Q: A leucine sits midway along a greasy helical stripe on the target, a MerR family transcriptional regulator from Candidatus Methanollivieraceae. Facing it is a two-helix minibinder.

Target: MFIRKRSSYPILKVEWEGERLISMQELSFRCKLHPEVIEHYVELDLISPIKYGEKGYLFRESAVDKVRIIQRLRRDLGVNLISAGIILDLLDEIDELKKEVSRLRKMR

Starting binder: MSILERAEKLLEELFRELVLLARALAAVQASAESRRERERKLEEYKERAREIKEKYRKEIKKLREEAERRSQ

Folding the sequences together gives this model.
Amino acid sequence: MFIRKRSSYPILKVEWEGERLISMQELSFRCKLHPEVIEHYVELDLISPIKYGEKGYLFRESAVDKVRIIQRLRRDLGVNLISAGIILDLLDEIDELKKEVSRLRKMR
Amino acid sequence: MSILERAEKLLEELFRELVLLARALAAVQASAESRRERERKLEEYKERAREIKEKYRKEIKKLREEAERRSQ
């Protein structure tokens, strides 16, 4: 279920443009992880939920990709969750730099 | 060296730093050392990762600002 609970002000609409929000249940289903494991990822700051009232967490759809990367890092490198988080932070930095390289190439 | 070439070099350097750090983290996990020693090394590598992030964010910012000045 896609839910958008932002104010109707145009500025806030731009902040949510293009990204669907998903429930804990949907994230659990798509990643094949129990909700308790996903809660552990949240406690470790590996993924960042968007709280929606008292009823639970919502996640950006991109959280599916992050969870899958963490699972692959654990499987392929044999690292624990803490280490996977450290690696993920640097992967995010690489992605940002790649965007800058792409932008500079377009300025030619 | 052009701004683009410098940005590409930074990307290569950051990727090398990531590979080295990932190998170090995997070695900690495989270590025969005590849990306390592994946790200490893990904390050290967290600090190293933070330093790497700050360094490259700063360098990228410099390159972006230089490119903007030249494109006016």

How do they meet?

A: That leucine, target L90, belongs to a stripe including I86, I87, I94 and L97, bordered by charged residues. Both binder helices lie along it. All structures and outcomes here come from computation, not experiment.

Q: The starting binder is the first incumbent, the design to beat. If we swap in L11W+R64K, does its predicted hold change?

A: Yes, it loses hold badly, leaving no reliable pose. L11, on helix 1, rests against target L97 and K98, where tryptophan may be too bulky. R64, on helix 2, forms a salt bridge with target E100. Either replacement could contribute.

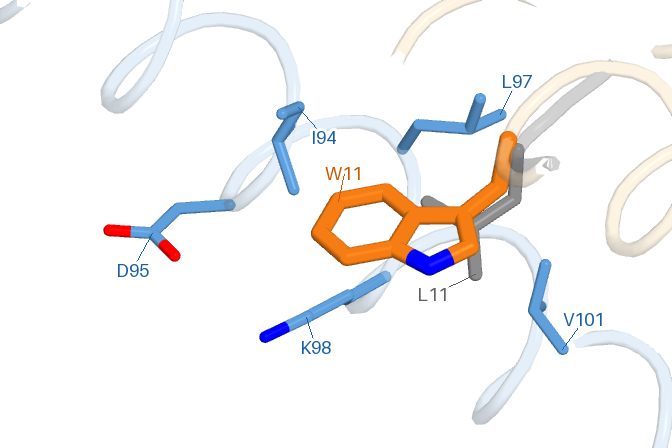
L11W overlaid on the earlier pose near target L97 and K98, with the old side chain gray, the new orange and target residues blue. Only one of the repeated predictions is pictured each time, with dashes for its possible hydrogen bonds; only those that persist from model to model count as bonds in the text.

Q: Does L14F+A26K+A49L weaken the predicted interaction?

A: Yes, greatly, and the binder's placement becomes uncertain. L14 meets target E93, I94 and L97, while A26 grazes target L77 and V79, and A49 grazes target I86 and L90. Enlarging all three may crowd the interface.

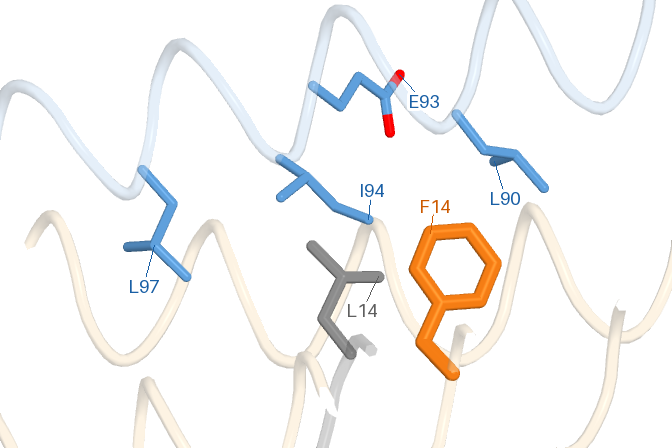
L14F beside target L90, E93, I94 and L97.

Q: True or false: L11F+R57Y makes a weaker predicted binder.

A: True, far weaker, with no dependable pose. Another ring replaces L11, and helix 2 gives up the charge that pairs R57 with target E93. The two effects cannot be separated.

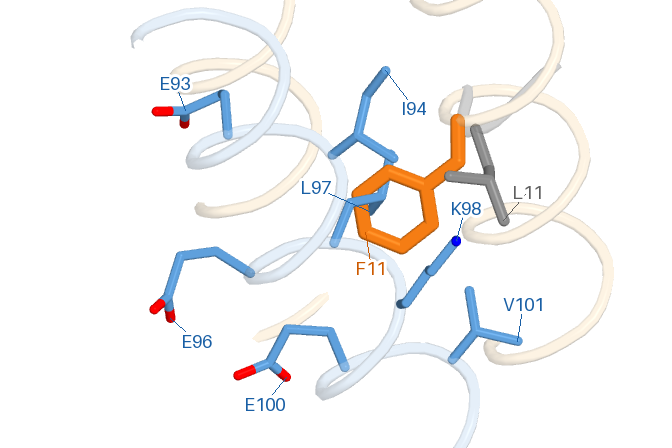
L11F overlaid on the earlier pose near target L97 and K98.

Q: With L21E+L42E+Y45F, does the modelled grip change?

A: Yes, it falls sharply, and no convincing complex emerges. L21 and Y45 skim target I86, and L42 leans on target I82 and S83. Two carboxylates near this largely nonpolar surface are plausibly costly to shield from water.

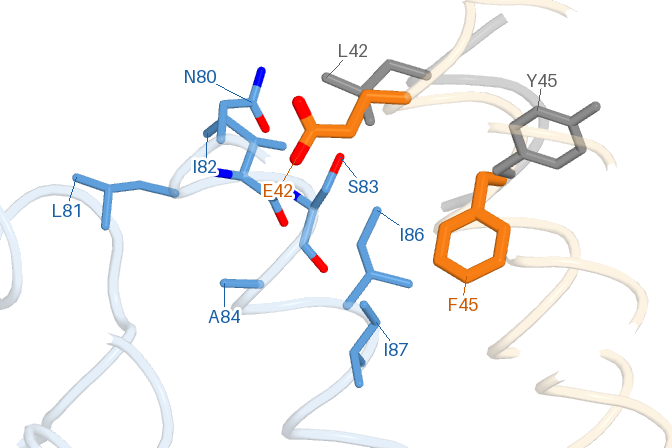
L42E+Y45F overlaid on the earlier pose near target I82, S83 and I86.

Q: Is L11F+L18H expected to weaken the interaction?

A: Yes, severely, leaving the pose unresolved. L18, midway along helix 1, nestles among target I87, L90, L91 and I94, an oily setting for polar histidine. L11F is also present, however, so histidine's share is unknown.

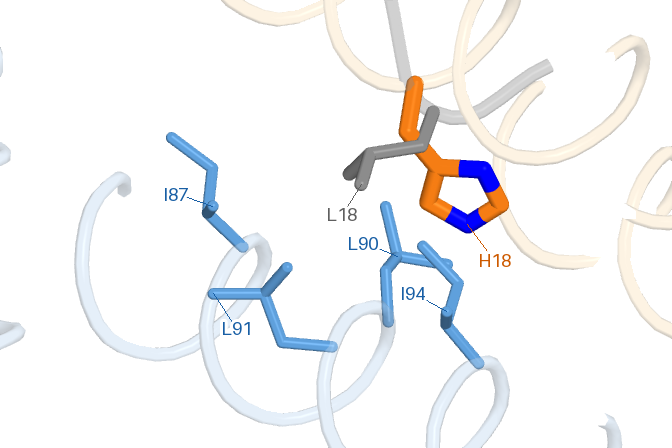
L18H among target I87, L90, L91 and I94.

Q: True or false: L25V+S71N lowers predicted affinity.

A: True, it plainly drops. L25 spans target S83, I86 and I87; shorter valine misses I87, and binder L42 loses target I82. Binder L21 gains contacts, apparently too little to compensate. Position 71 only brushes target M107 either way, so valine seems the likelier cause.

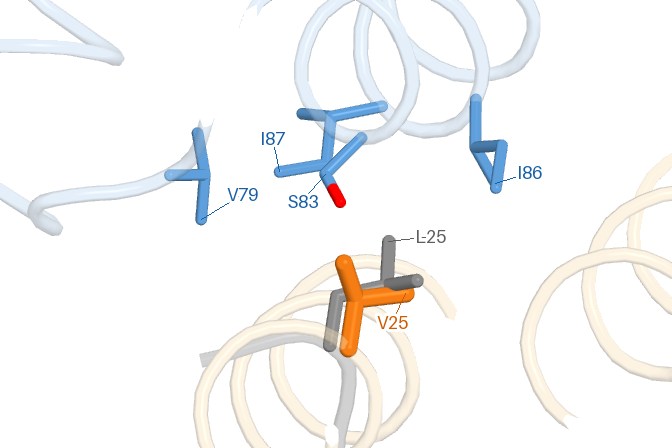
L25V beside target S83, I86 and I87.

Q: If we swap in K46M+K53Y, does the computed hold differ?

A: Yes, it is much poorer, with no trustworthy pose. On helix 2, K46 lies against target I86, and K53 against target L90 and E93. Lysine offers a greasy stem and a positive tip, and losing such tips may matter near the target's acidic edge.

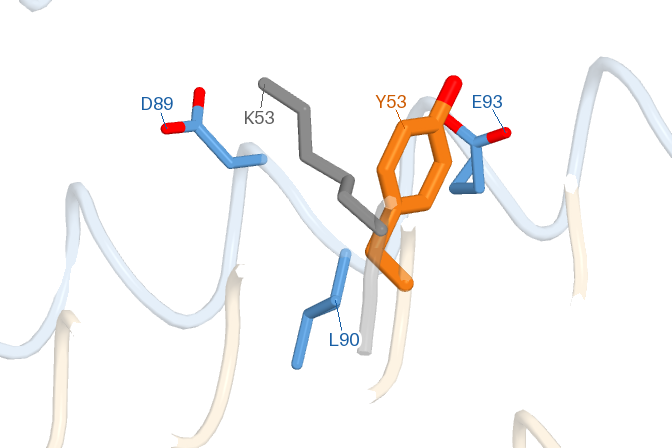
K53Y overlaid on the earlier pose near target D89, L90 and E93.

Q: Does A22Y+L42Y weaken the modelled interaction?

A: No, it is essentially unaffected. Y22 keeps alanine's contact with target I87 and adds L77 and V79. Y42 keeps target I82, drops S83 and hydrogen-bonds to target N80, while binder Q29 loses its own bond there. Gains and losses may cancel, and the incumbent stays.

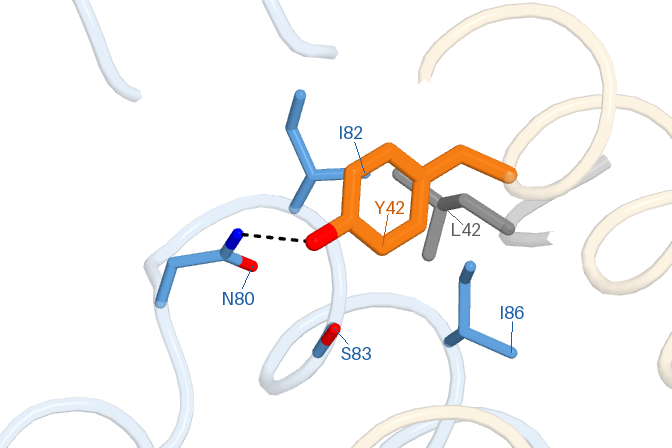
L42Y beside target N80, I82 and S83.

Q: True or false: F15E+I60H makes a weaker predicted binder.

A: False, it becomes stronger, and the new incumbent. E15 touches target I94 as phenylalanine does. H60, on helix 2, keeps isoleucine's contacts with target L97 and E100 and adds E96. Binder E8 and L10 also gain target V101 and L97, respectively. Polar side chains may suit these charged borders, though neither replacement is isolated.

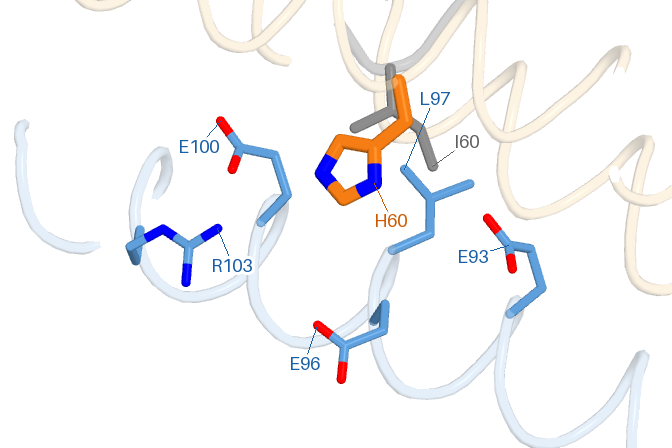
I60H beside target E96, L97 and E100.

Q: If we add E8N+A49R, does the predicted hold change?

A: Yes, it slips drastically, and the pose becomes unreliable. Neutral asparagine cannot keep E8's salt bridge with target R105. Arginine also brings bulk and charge where A49 grazes target I86 and L90. Either could hurt.

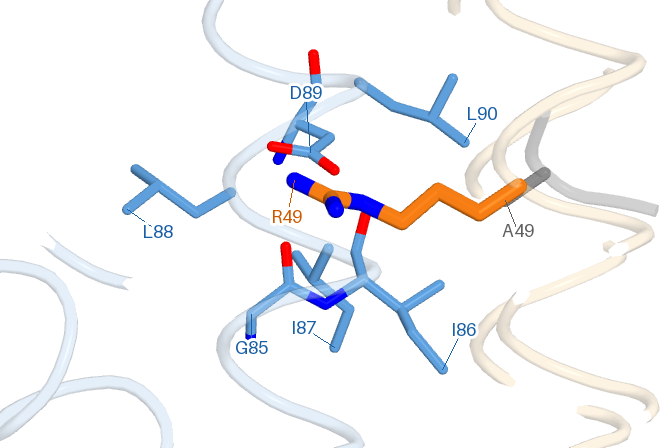
A49R overlaid on the earlier pose near target I86, D89 and L90.

Q: Does A7R+Y56K weaken the computed interaction?

A: Yes, heavily, with no credible placement. A7, early in helix 1, lies just off target V101 and L104, perhaps too cramped and oily for arginine. Y56 only skims target E93, so these light contacts explain little.

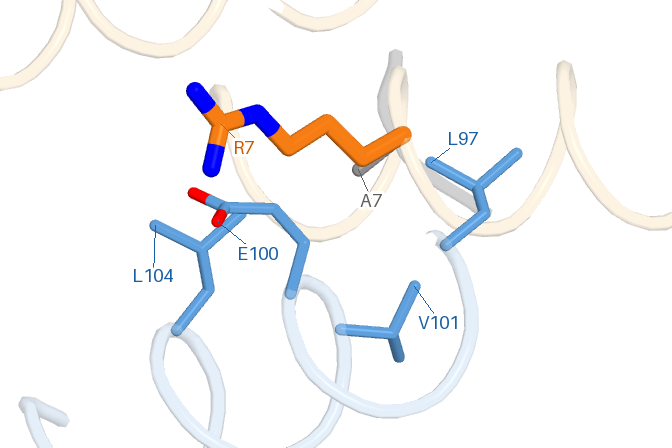
A7R overlaid on the earlier pose near target V101 and L104.

Q: True or false: E8D+K53H+Y56R reduces expected affinity.

A: True, by a wide margin, and the pose is unsettled. Aspartate keeps E8's charge but may fall short of target R105. Histidine largely removes K53's charge near target D89 and E93, and Y56 again loses its ring. No single cause stands out.

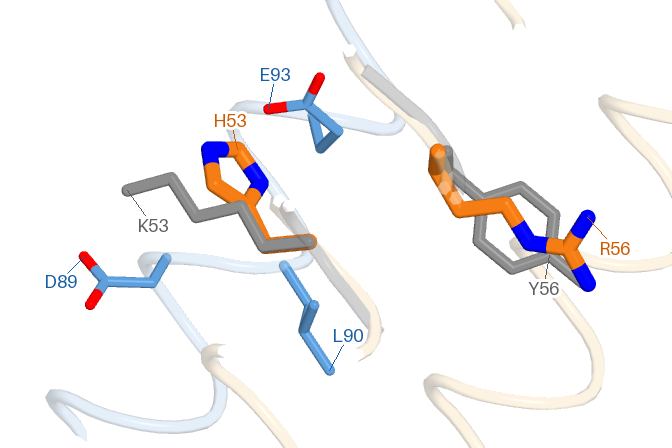
K53H+Y56R overlaid on the earlier pose near target D89, L90 and E93.

Q: With L4I+L18A+L21F, does the binder hold differently in the model?

A: Yes, it loses hold. I4 keeps target L104 and R105 but drops R108. A18 gives up leucine's close fit against target I87, L90, L91 and I94. F21 presses more closely on target I86 and L90, but probably cannot make up for that hollow.

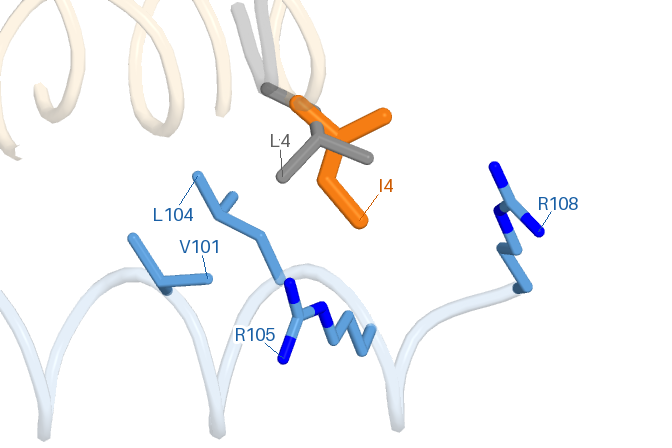
L4I beside target L104, R105 and R108.

Q: Does L4R+L14F weaken the predicted interaction?

A: No, it stays about level, so the incumbent remains. F14 adds target L90 to leucine's contacts with E93 and I94, and binder E15 gains a salt bridge with target K98. R4 keeps target L104 and R105 but puts positive charge near target R108, possibly offsetting those gains.

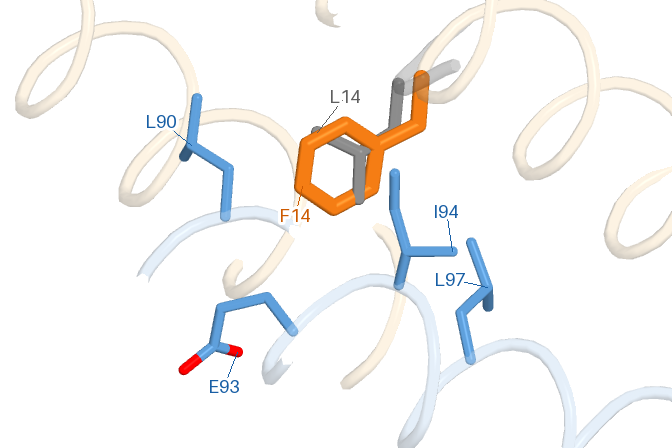
L14F beside target L90, E93 and I94.

Q: True or false: L14F+V19A+R64K makes a weaker binder in the model.

A: False, it becomes stronger and takes over as incumbent. F14 again reaches target L90, and binder E15 pairs with target K98. K64 rests against target E100, giving up arginine's salt bridge but also its like-charge approach to target R103. Position 19 has no lasting target contact either way. The credit cannot be divided, but neither L14F nor R64K is ruinous in itself, despite their earlier trials.

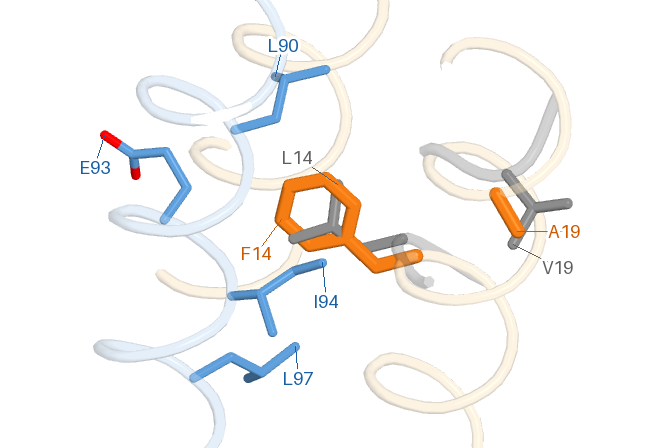
L14F+V19A with target L90, E93 and I94.

Q: If we swap in L25I+L42M+R57E, does the predicted grip change?

A: Yes, it loosens. I25 loses leucine's close contact with target S83, I86 and I87, and M42 loses target I82. E57 turns a salt bridge with target E93 into a meeting of like charges. Each could contribute.

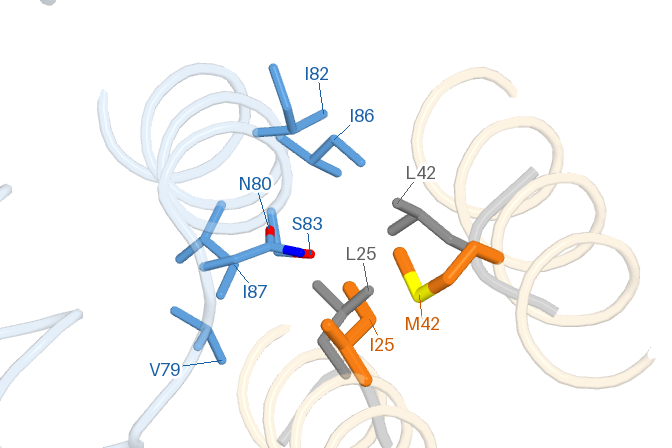
L25I+L42M near target I82, S83, I86 and I87.

Q: Does A22L+I52N weaken the computed interaction?

A: Yes, greatly. L22 still touches target I87, but polar N52 scarcely reaches target L90, which isoleucine covers. Binder L18 loses target I87, and binder L25 loses target S83 and I86, suggesting a shifted fit. Since position 22 accommodates tyrosine in another trial, size alone is an unlikely explanation.

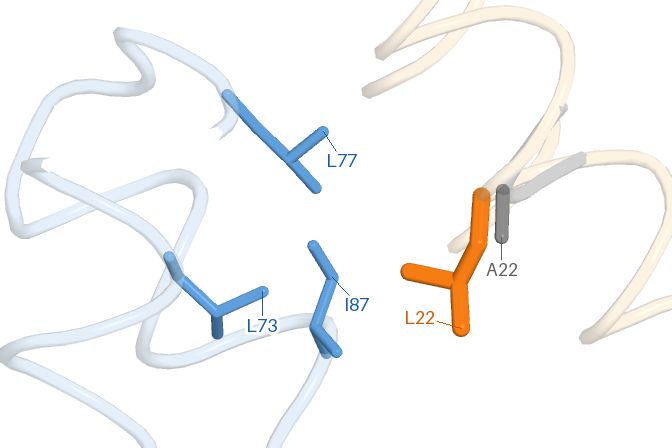
A22L near target L77 and I87, with the old binder overlaid on the new pose.

Q: Which design comes out best overall?

A: The incumbent carrying L14F+F15E+V19A+I60H+R64K, which is predicted to bind better than the start, with a confidently modelled interface.

Final binder: MSILERAEKLLEEFERELALLARALAAVQASAESRRERERKLEEYKERAREIKEKYRKEHKKLKEEAERRSQ

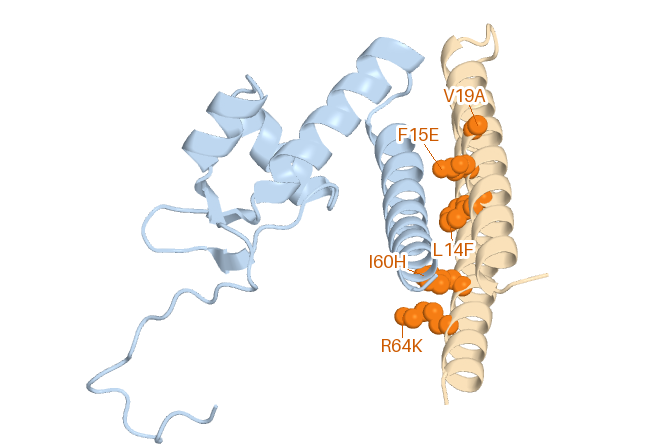
The final complex, with the target pale blue, the binder pale orange and changed side chains as orange spheres.

Q: What does this target want from a binder?

A: The predictions favor close nonpolar coverage of its stripe: binder L11 on target L97, F14 and I52 on target L90, L18 between target I87 and I94, and L25 on target S83, I86 and I87. Along the borders they favor polar side chains and complementary charges: binder E8 with target R105, E15 with K98, K53 with D89, R57 with E93, and H60 and K64 beside E100.

They disfavor variants with rings at binder position 11, smaller or polar residues at 18 and 52, beta-branched residues at 25, large ones at 49, new charges against the stripe, or a broken charge pair at 8 or 57. Every trial combines replacements, so these preferences remain inferences.